Tuning a nanobody against bacterial thioredoxin

The starting design is a 121-residue nanobody that sits on bacterial thioredoxin with all three CDR loops in contact, spanning a helical patch and the loops around it. All structures and binding outcomes here are computed predictions, not measurements.

Target sequence: MEHLTLDTFKTKVFDFENSKEWKFEGDKPCIIDFYADWCGPCKMVAPILEELSKEYDGKVDIYKIDTEKEQELAGVFGIRSIPSILFVPMNAQPQMAAGALPKNAFEQAIKEVLSVEK

Starting nanobody: QVQLQESGGGVVGPGGSLRLACAFSGRLRRITELAWFRQTPGEERDFVAAIKVFVVETSYGDFVEGRFTITRDNAKNTVNLQMNFLKPEDTADYYCAAIRPSPSGKYEYYWGQGTQVTVSS

This is the structural model for those sequences.
């Protein structure tokens, strides 16, 4: 799974430096995992996202953001706890879920928030 | 810089309703959150409600207890606070805030001048 930095986030997701309103730059819905290496529950989410990345290949992009390295990105989204999972649809504002999710919760969000069927 | 102006304060009886508005102008880039706070004389400002700019998320202080609703109107560049079932303890100066994250991970707050809400018993 690809890690986003400040620069790649602005190119692939949203250029918050040049827009005051949400404007998604990507061509597919995506999921963004805000994590840190010290976060135990984040490690539980990682294998679930790896499975989903394979199952939704070509339909949903899955990215990771290391909150220790990308503190400004965490601040832009008001991350107060990790893991936090951002669900980015094509034509609406993204939605955030706090805490570790089971696989079926991810699948529900992919269907309902991202409007993607398997 | 960001400029903020509150309006809609006034006097109301217990159980009544008021709608506060906050108009924003100036440098709005990198504003990621808009909020309402309140303050009584001699006390620190208390968090009332916030709405995030880039994600679908609102939050409320515990004392709100479902009585207040924060919304944005992008066409008017306003953030609004609908206050229902007002109690005397809601009497305070209400301040609008805009929040900009800094590269260091800290937050910069920009404040309006306040609008007084008085709930008479």
């Amino acid at each position: 799974m690809e890690h986003l930095t400040l620069d790649t986030f602005k190119t692939k997701v949203f250029d918050f430096e040049n827009s005051k309103e949400w404007k998604f730059e990507g061509d597919k819905p995506c999921i963004i995992d805000f994590y840190a290496d010290w976060c135990g529950p984040c490690k539980m989410v990682a294998p679930i996202l790896e499975e989903l990345s394979k199952e939704y290949d070509g339909k949903v992009d899955i990215y990771k953001i290391d909150t220790e390295k990308e503190q400004e990105l965490a601040g832009v989204f008001g991350i107060r706890s990790i893991p936090s999972i951002l669900f980015v649809p094509m034509n609406a504002q993204p939605q955030m879920a706090a805490g570790a999710l089971p696989k079926n919760a991810f699948e529900q969000a992919i269907k309902e928030v991202l409007s993607v069927e398997k | 810089q960001v400029q903020l102006q509150e309006s809609g304060g006034g006097v109301v009886g217990p159980g009544g309703s008021l709608r506060l508005a906050c108009a924003f102008s100036g440098r709005l880039r990198r504003i990621t959150e808009l909020a309402w706070f309140r303050q009584t004389p001699g006390e620190e400002r208390d968090f009332v409600a916030a709405i995030k700019v880039f994600v679908v998320e609102t939050s409320y202080g515990d004392f709100v207890e479902g009585r207040f609703t924060i919304t944005r109107d992008n066409a008017k560049n306003t953030v609004n606070l609908q206050m229902n079932f007002l109690k005397p303890e809601d009497t305070a100066d209400y301040y609008c805030a805009a929040i900009r994250p800094s590269p260091s991970g800290k937050y910069e707050y920009y404040w309006g001048q306040g609008t007084q809400v008085t709930v008479s018993s």

Numbering runs sequentially along each chain, with no antibody scheme, and residues belong to the binder unless marked as the target's. In CDR1, L28 rests against target K20, R30 forms salt bridges with target E17 and E72, and T32 touches target V76. In CDR2, F54 lies among target F14, F16, E21 and V76, while V55 meets target F77 and P94. K52 hydrogen-bonds to the backbone of target F77 and G78, and the backbones of V53 and V56 bond to target Q93 and P94, respectively. CDR3 sets P101 and Y107 against the helix around target G75, and framework R72 pairs with target E21.

Each candidate is made from the best design so far, the parent, and compared with it.

The first candidate carries K52Q and S104M. Its predicted affinity stands far below the parent's. No reliable binding pose emerges, so only the old contacts can guide us. S104 merely grazes target Q71, whereas K52 bonds to the target backbone. The shorter glutamine may fail to reproduce that interaction, though the two edits cannot be separated.

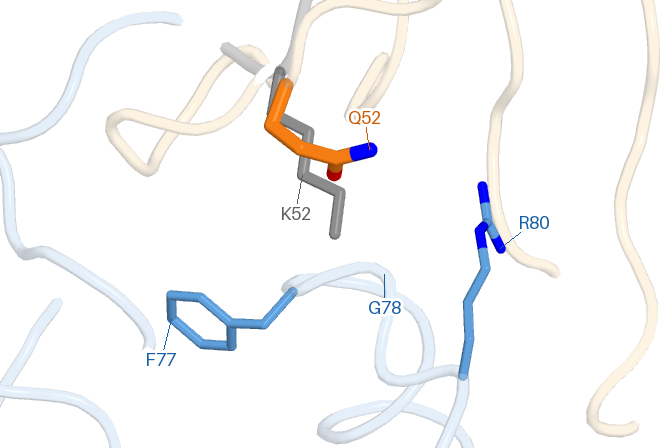
K52Q beside target F77, G78 and R80, with the old side chain gray, the new one orange and target residues blue, as in all the close-ups. Dashes in these pictures mark polar contacts in a single prediction; the text follows the consensus of the predictions, so the two can differ.

Next come K52M and F54N. Judged against the parent, this candidate's modelled hold is far looser, and its placement is uncertain. Methionine cannot donate lysine's hydrogen bonds, and asparagine puts a small polar group where a ring meets target F14, F16 and V76. Either could account for the loss.

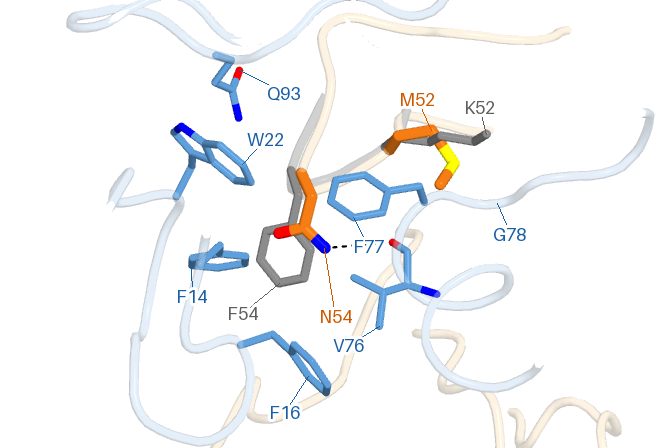
F54N and K52M near target F14, F16, W22, V76 and F77.

Together, T32L, V53H, F54N and P103K are predicted to make a far poorer binder than the parent. K52 survives this time, yet the complex is again unresolved. Losing the ring at 54 is a plausible cause, but leucine could also crowd target V76, and replacing proline could loosen CDR3.

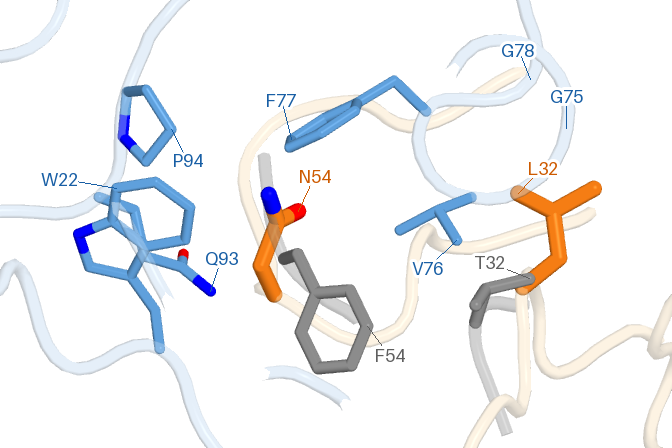
F54N and T32L, laid onto the parent's pose, near target W22, V76 and F77.

Computed affinity after T32I and V56I stands about level with the parent's. I32 still touches target V76. I56 keeps the backbone bond to target P94 and the packing against target Q93 but leaves target Q95, while R29 picks up target N18. Both sites seem to tolerate a larger beta-branched residue without profiting, and the edits are not kept.

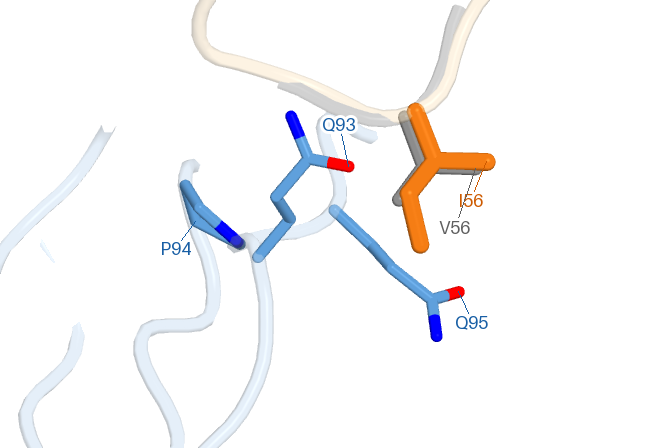
V56I alongside target Q93, P94 and Q95.

With V53T and S104G, the predicted hold is far looser than the parent's, and no dependable pose remains. The old contacts do not explain this: V53 bonds to target Q93 through its backbone, which threonine also offers, and S104 hardly reaches target Q71.

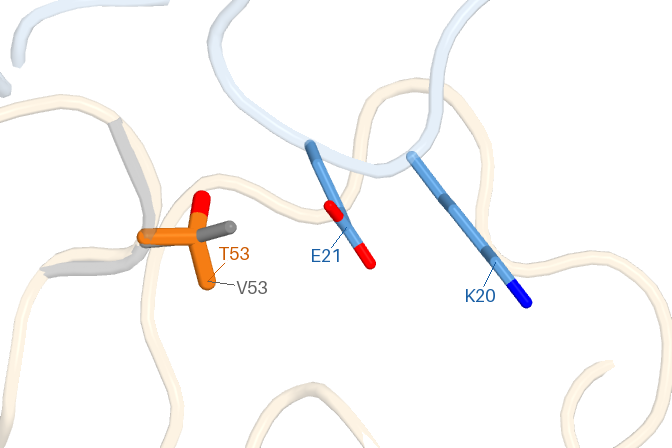
V53T with target K20 and E21.

Combining R30P, K52V, F54L and Y107G is expected to leave a much poorer binder, with no settled position on the target. These edits remove the charge that pairs with target E17 and E72, the donor to the target backbone, and the rings against target F14 and G75. The damage may well be shared.

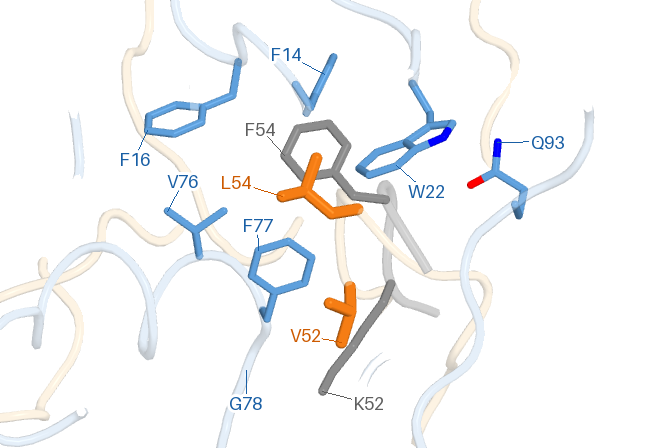
F54L and K52V near target F14, F16, F77 and G78.

After L28I, R30L, K52D and F54I, predicted affinity falls far below the parent's. The new contacts cannot be trusted, but leucine cannot replace R30's salt bridges, and aspartate is a poor partner for the backbone carbonyls that K52 presumably engages. Both are reasonable suspects, as is the missing ring at 54.

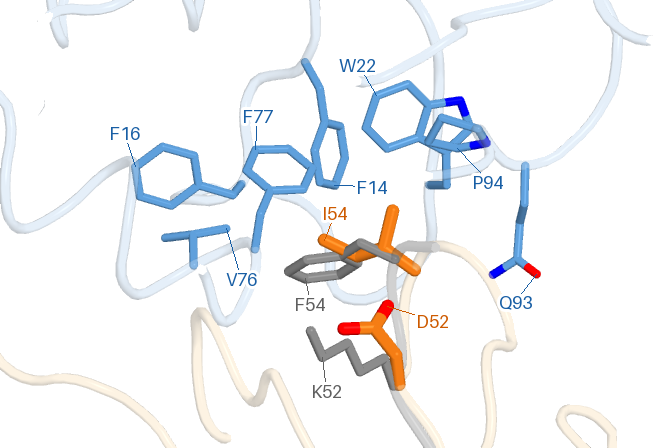
F54I and K52D, laid onto the parent's pose, near target F14, F16, V76 and F77.

Another candidate brings R29Y, R30Y, T32A and S104I. Its modelled grip is far looser than the parent's, with no convincing docked arrangement. R29 and S104 have little contact to lose, so suspicion falls on giving up R30's salt bridges or shrinking the residue against target V76, although the added bulk could matter too.

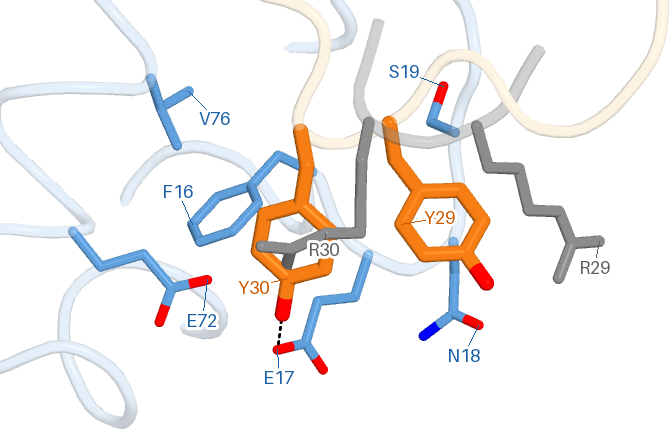
R30Y and R29Y near target F16, E17, N18 and E72.

R29L on its own is predicted to make a far better binder than the parent. Arginine only skims target E17 and N18, whereas leucine settles along target E17, N18, S19 and K20. Even a polar loop offers backbone and side-chain carbons to pack against, and a compact hydrophobic residue seems to use that surface better than a long charged one. This candidate becomes the parent.

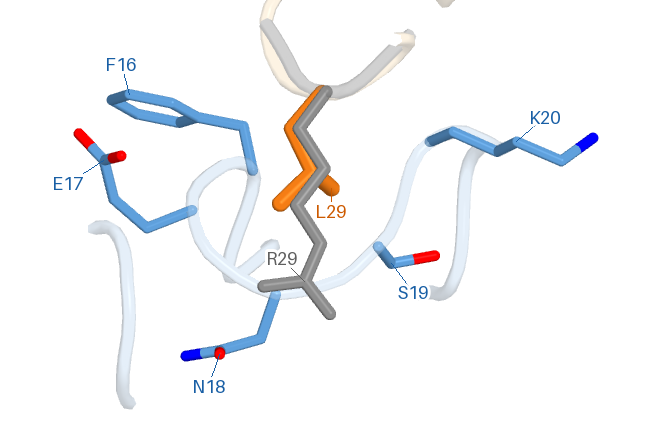
R29L beside the target loop from F16 to K20.

Computed affinity after T32V and F54Y stands above that of the new parent. Valine keeps the contact with target V76, swapping a hydroxyl for a methyl that may suit this nonpolar neighbor. Tyrosine retains target F14, F16 and V76 but drops the parent's contacts with target E21 and W22, and K52 loses its bond to target G78. The contacts therefore do not explain the gain, and neither edit can take sole credit. Both carry forward.

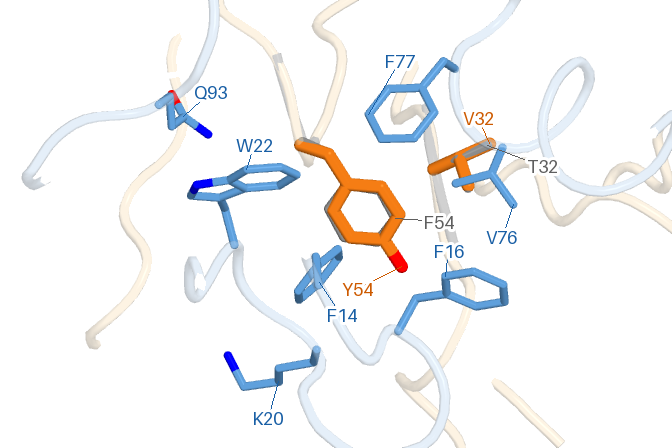
F54Y and T32V among target F14, F16, W22 and V76.

With K52H, the predicted hold is neither noticeably firmer nor looser than the parent's. Lysine's bond to the backbone of target F77 gives way to a histidine that bonds to the backbone of target V76 and leans on target F77. Y54 gains packing with target W22 and a backbone bond to target Q93, and V55 reaches target L86. This suggests that hydrogen bonding here does not require lysine's full positive charge. The parent keeps K52.

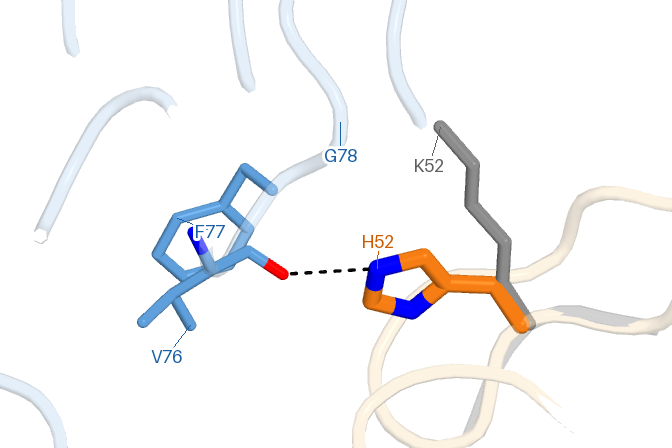
K52H next to target V76, F77 and G78.

The set L29F, Y54R, S104E and G105S is predicted to give a far poorer binder, whose pose is unreliable. Arginine would bring a charge into the hydrophobic patch at target F14, F16 and V76, and phenylalanine may be too bulky for leucine's place. Glutamate near target E72 could add repulsion.

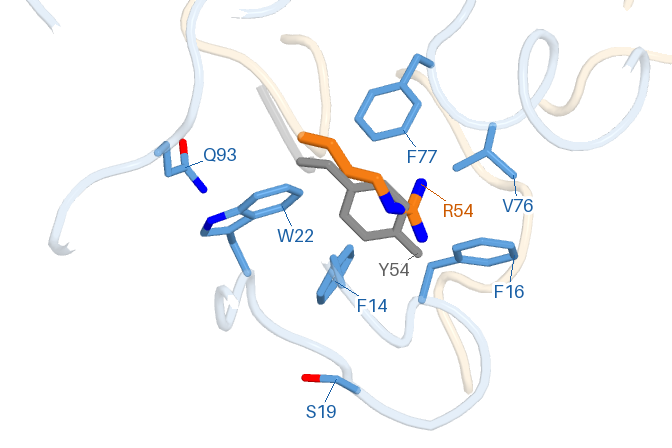
Y54R near target F14, F16, W22 and V76.

After V53T, P101V, S102G and S104G, modelled affinity stands above the parent's. T53 preserves the backbone bond to target Q93, V101 takes over proline's packing against target G75 and V76, and G102 still just brushes target E72. G104 makes a new backbone hydrogen bond to target E72, perhaps because a more flexible CDR3 can approach the helix. Some packing is lost: R30 with target E17, Y54 with target F16, and V55 with target P94. V53T and S104G fare badly as a pair in the starting design, so their effect appears to depend on the surrounding sequence. All four edits enter the parent.

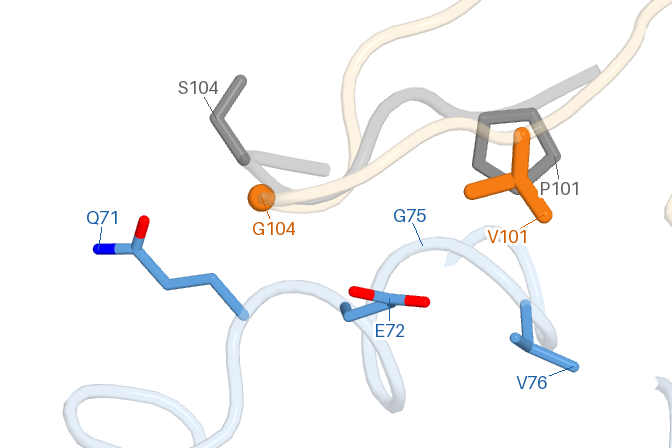
P101V and S104G along target Q71, E72, G75 and V76.

Judged against that parent, the candidate with L29Q, V55M, G102N and Y107D has a far looser computed hold. Q29 no longer reaches target K20, and D107 gives up tyrosine's packing and hydrogen bond at target G75, while N102 stays marginal. K52 loses its bond to target F77, and framework N74 and N77 let go of target E21 and K20. M55 adds target P94 and M96, and Y54 regains target F16, but this extra packing apparently cannot compensate.

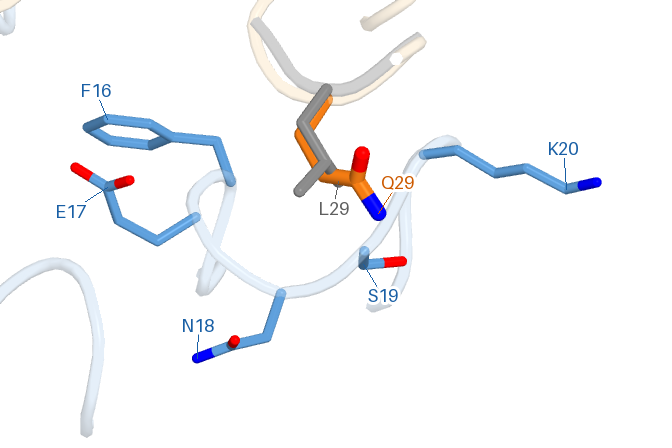
L29Q beside target E17, N18, S19 and K20.

K52E alone is predicted to leave a far poorer binder than the parent, with no credible pose. Here the position is isolated. Lysine donates a hydrogen bond to the backbone of target F77, whereas a carboxylate has no hydrogen to donate and probably repels the carbonyl oxygens. That reading also fits the tolerance for histidine.

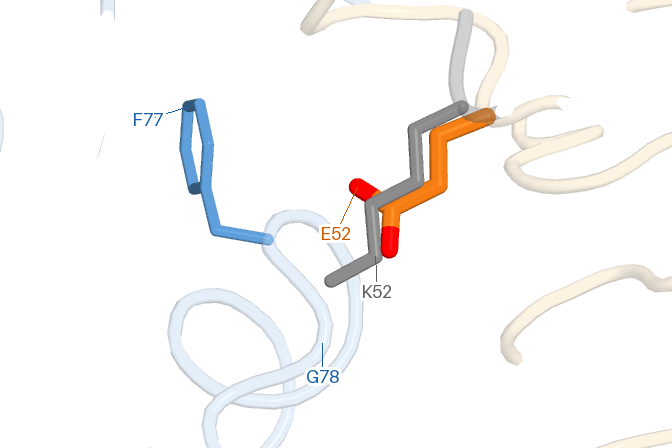
K52E next to target F77 and G78.

Expected affinity after R30M, K52N, V56Y and G104H stands far below the parent's, and the binding geometry is undetermined. Methionine forfeits the salt bridges to target E17 and E72, and asparagine may be too short to reach target F77. The larger residues at 56 and 104 could also disturb the backbone bonds to target P94 and E72.

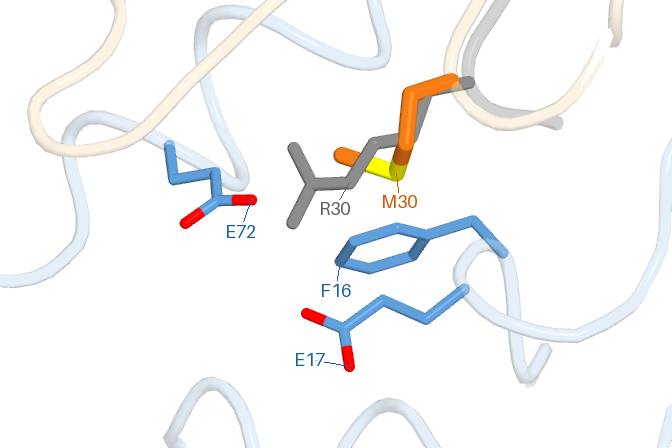
R30M near target F16, E17 and E72.

The best design overall carries R29L, T32V, V53T, F54Y, P101V, S102G and S104G. It is predicted to bind far better than the start, with a confidently modelled interface.

Final nanobody: QVQLQESGGGVVGPGGSLRLACAFSGRLLRIVELAWFRQTPGEERDFVAAIKTYVVETSYGDFVEGRFTITRDNAKNTVNLQMNFLKPEDTADYYCAAIRVGPGGKYEYYWGQGTQVTVSS

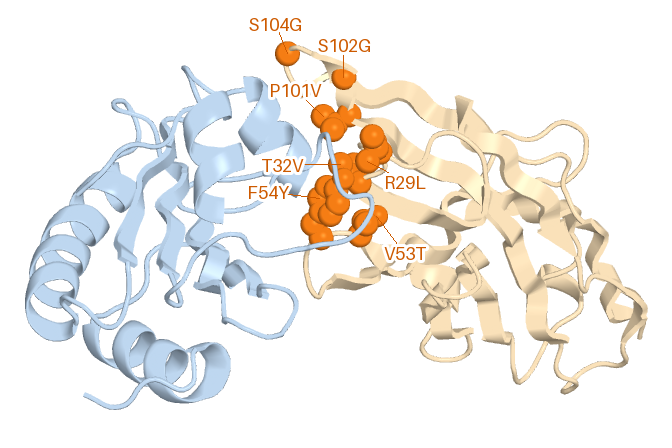
The whole final complex, with the target pale blue, the binder pale orange and side chains that differ from the start as orange spheres.

For this target, the predictions favor a hydrophobic center: an aromatic residue at 54 against target F14 and V76, with compact nonpolar residues at 32, 55 and 101 covering target G75 to F77. Leucine at 29, along target E17 to K20, is the clearest individual gain. Position 52 appears to need a donor that reaches the target backbone, and lysine or histidine serves.

Around that center, the favored design has R30 between target E17 and E72, Y107 on target G75, and backbone hydrogen bonds from T53, V56 and G104, though the evidence for these comes only from combined edits. The predictions argue most directly against an acidic residue at 52. More tentatively, they advise against a nonaromatic residue at 54, removing the charge at 30, or stripping the ring from 107.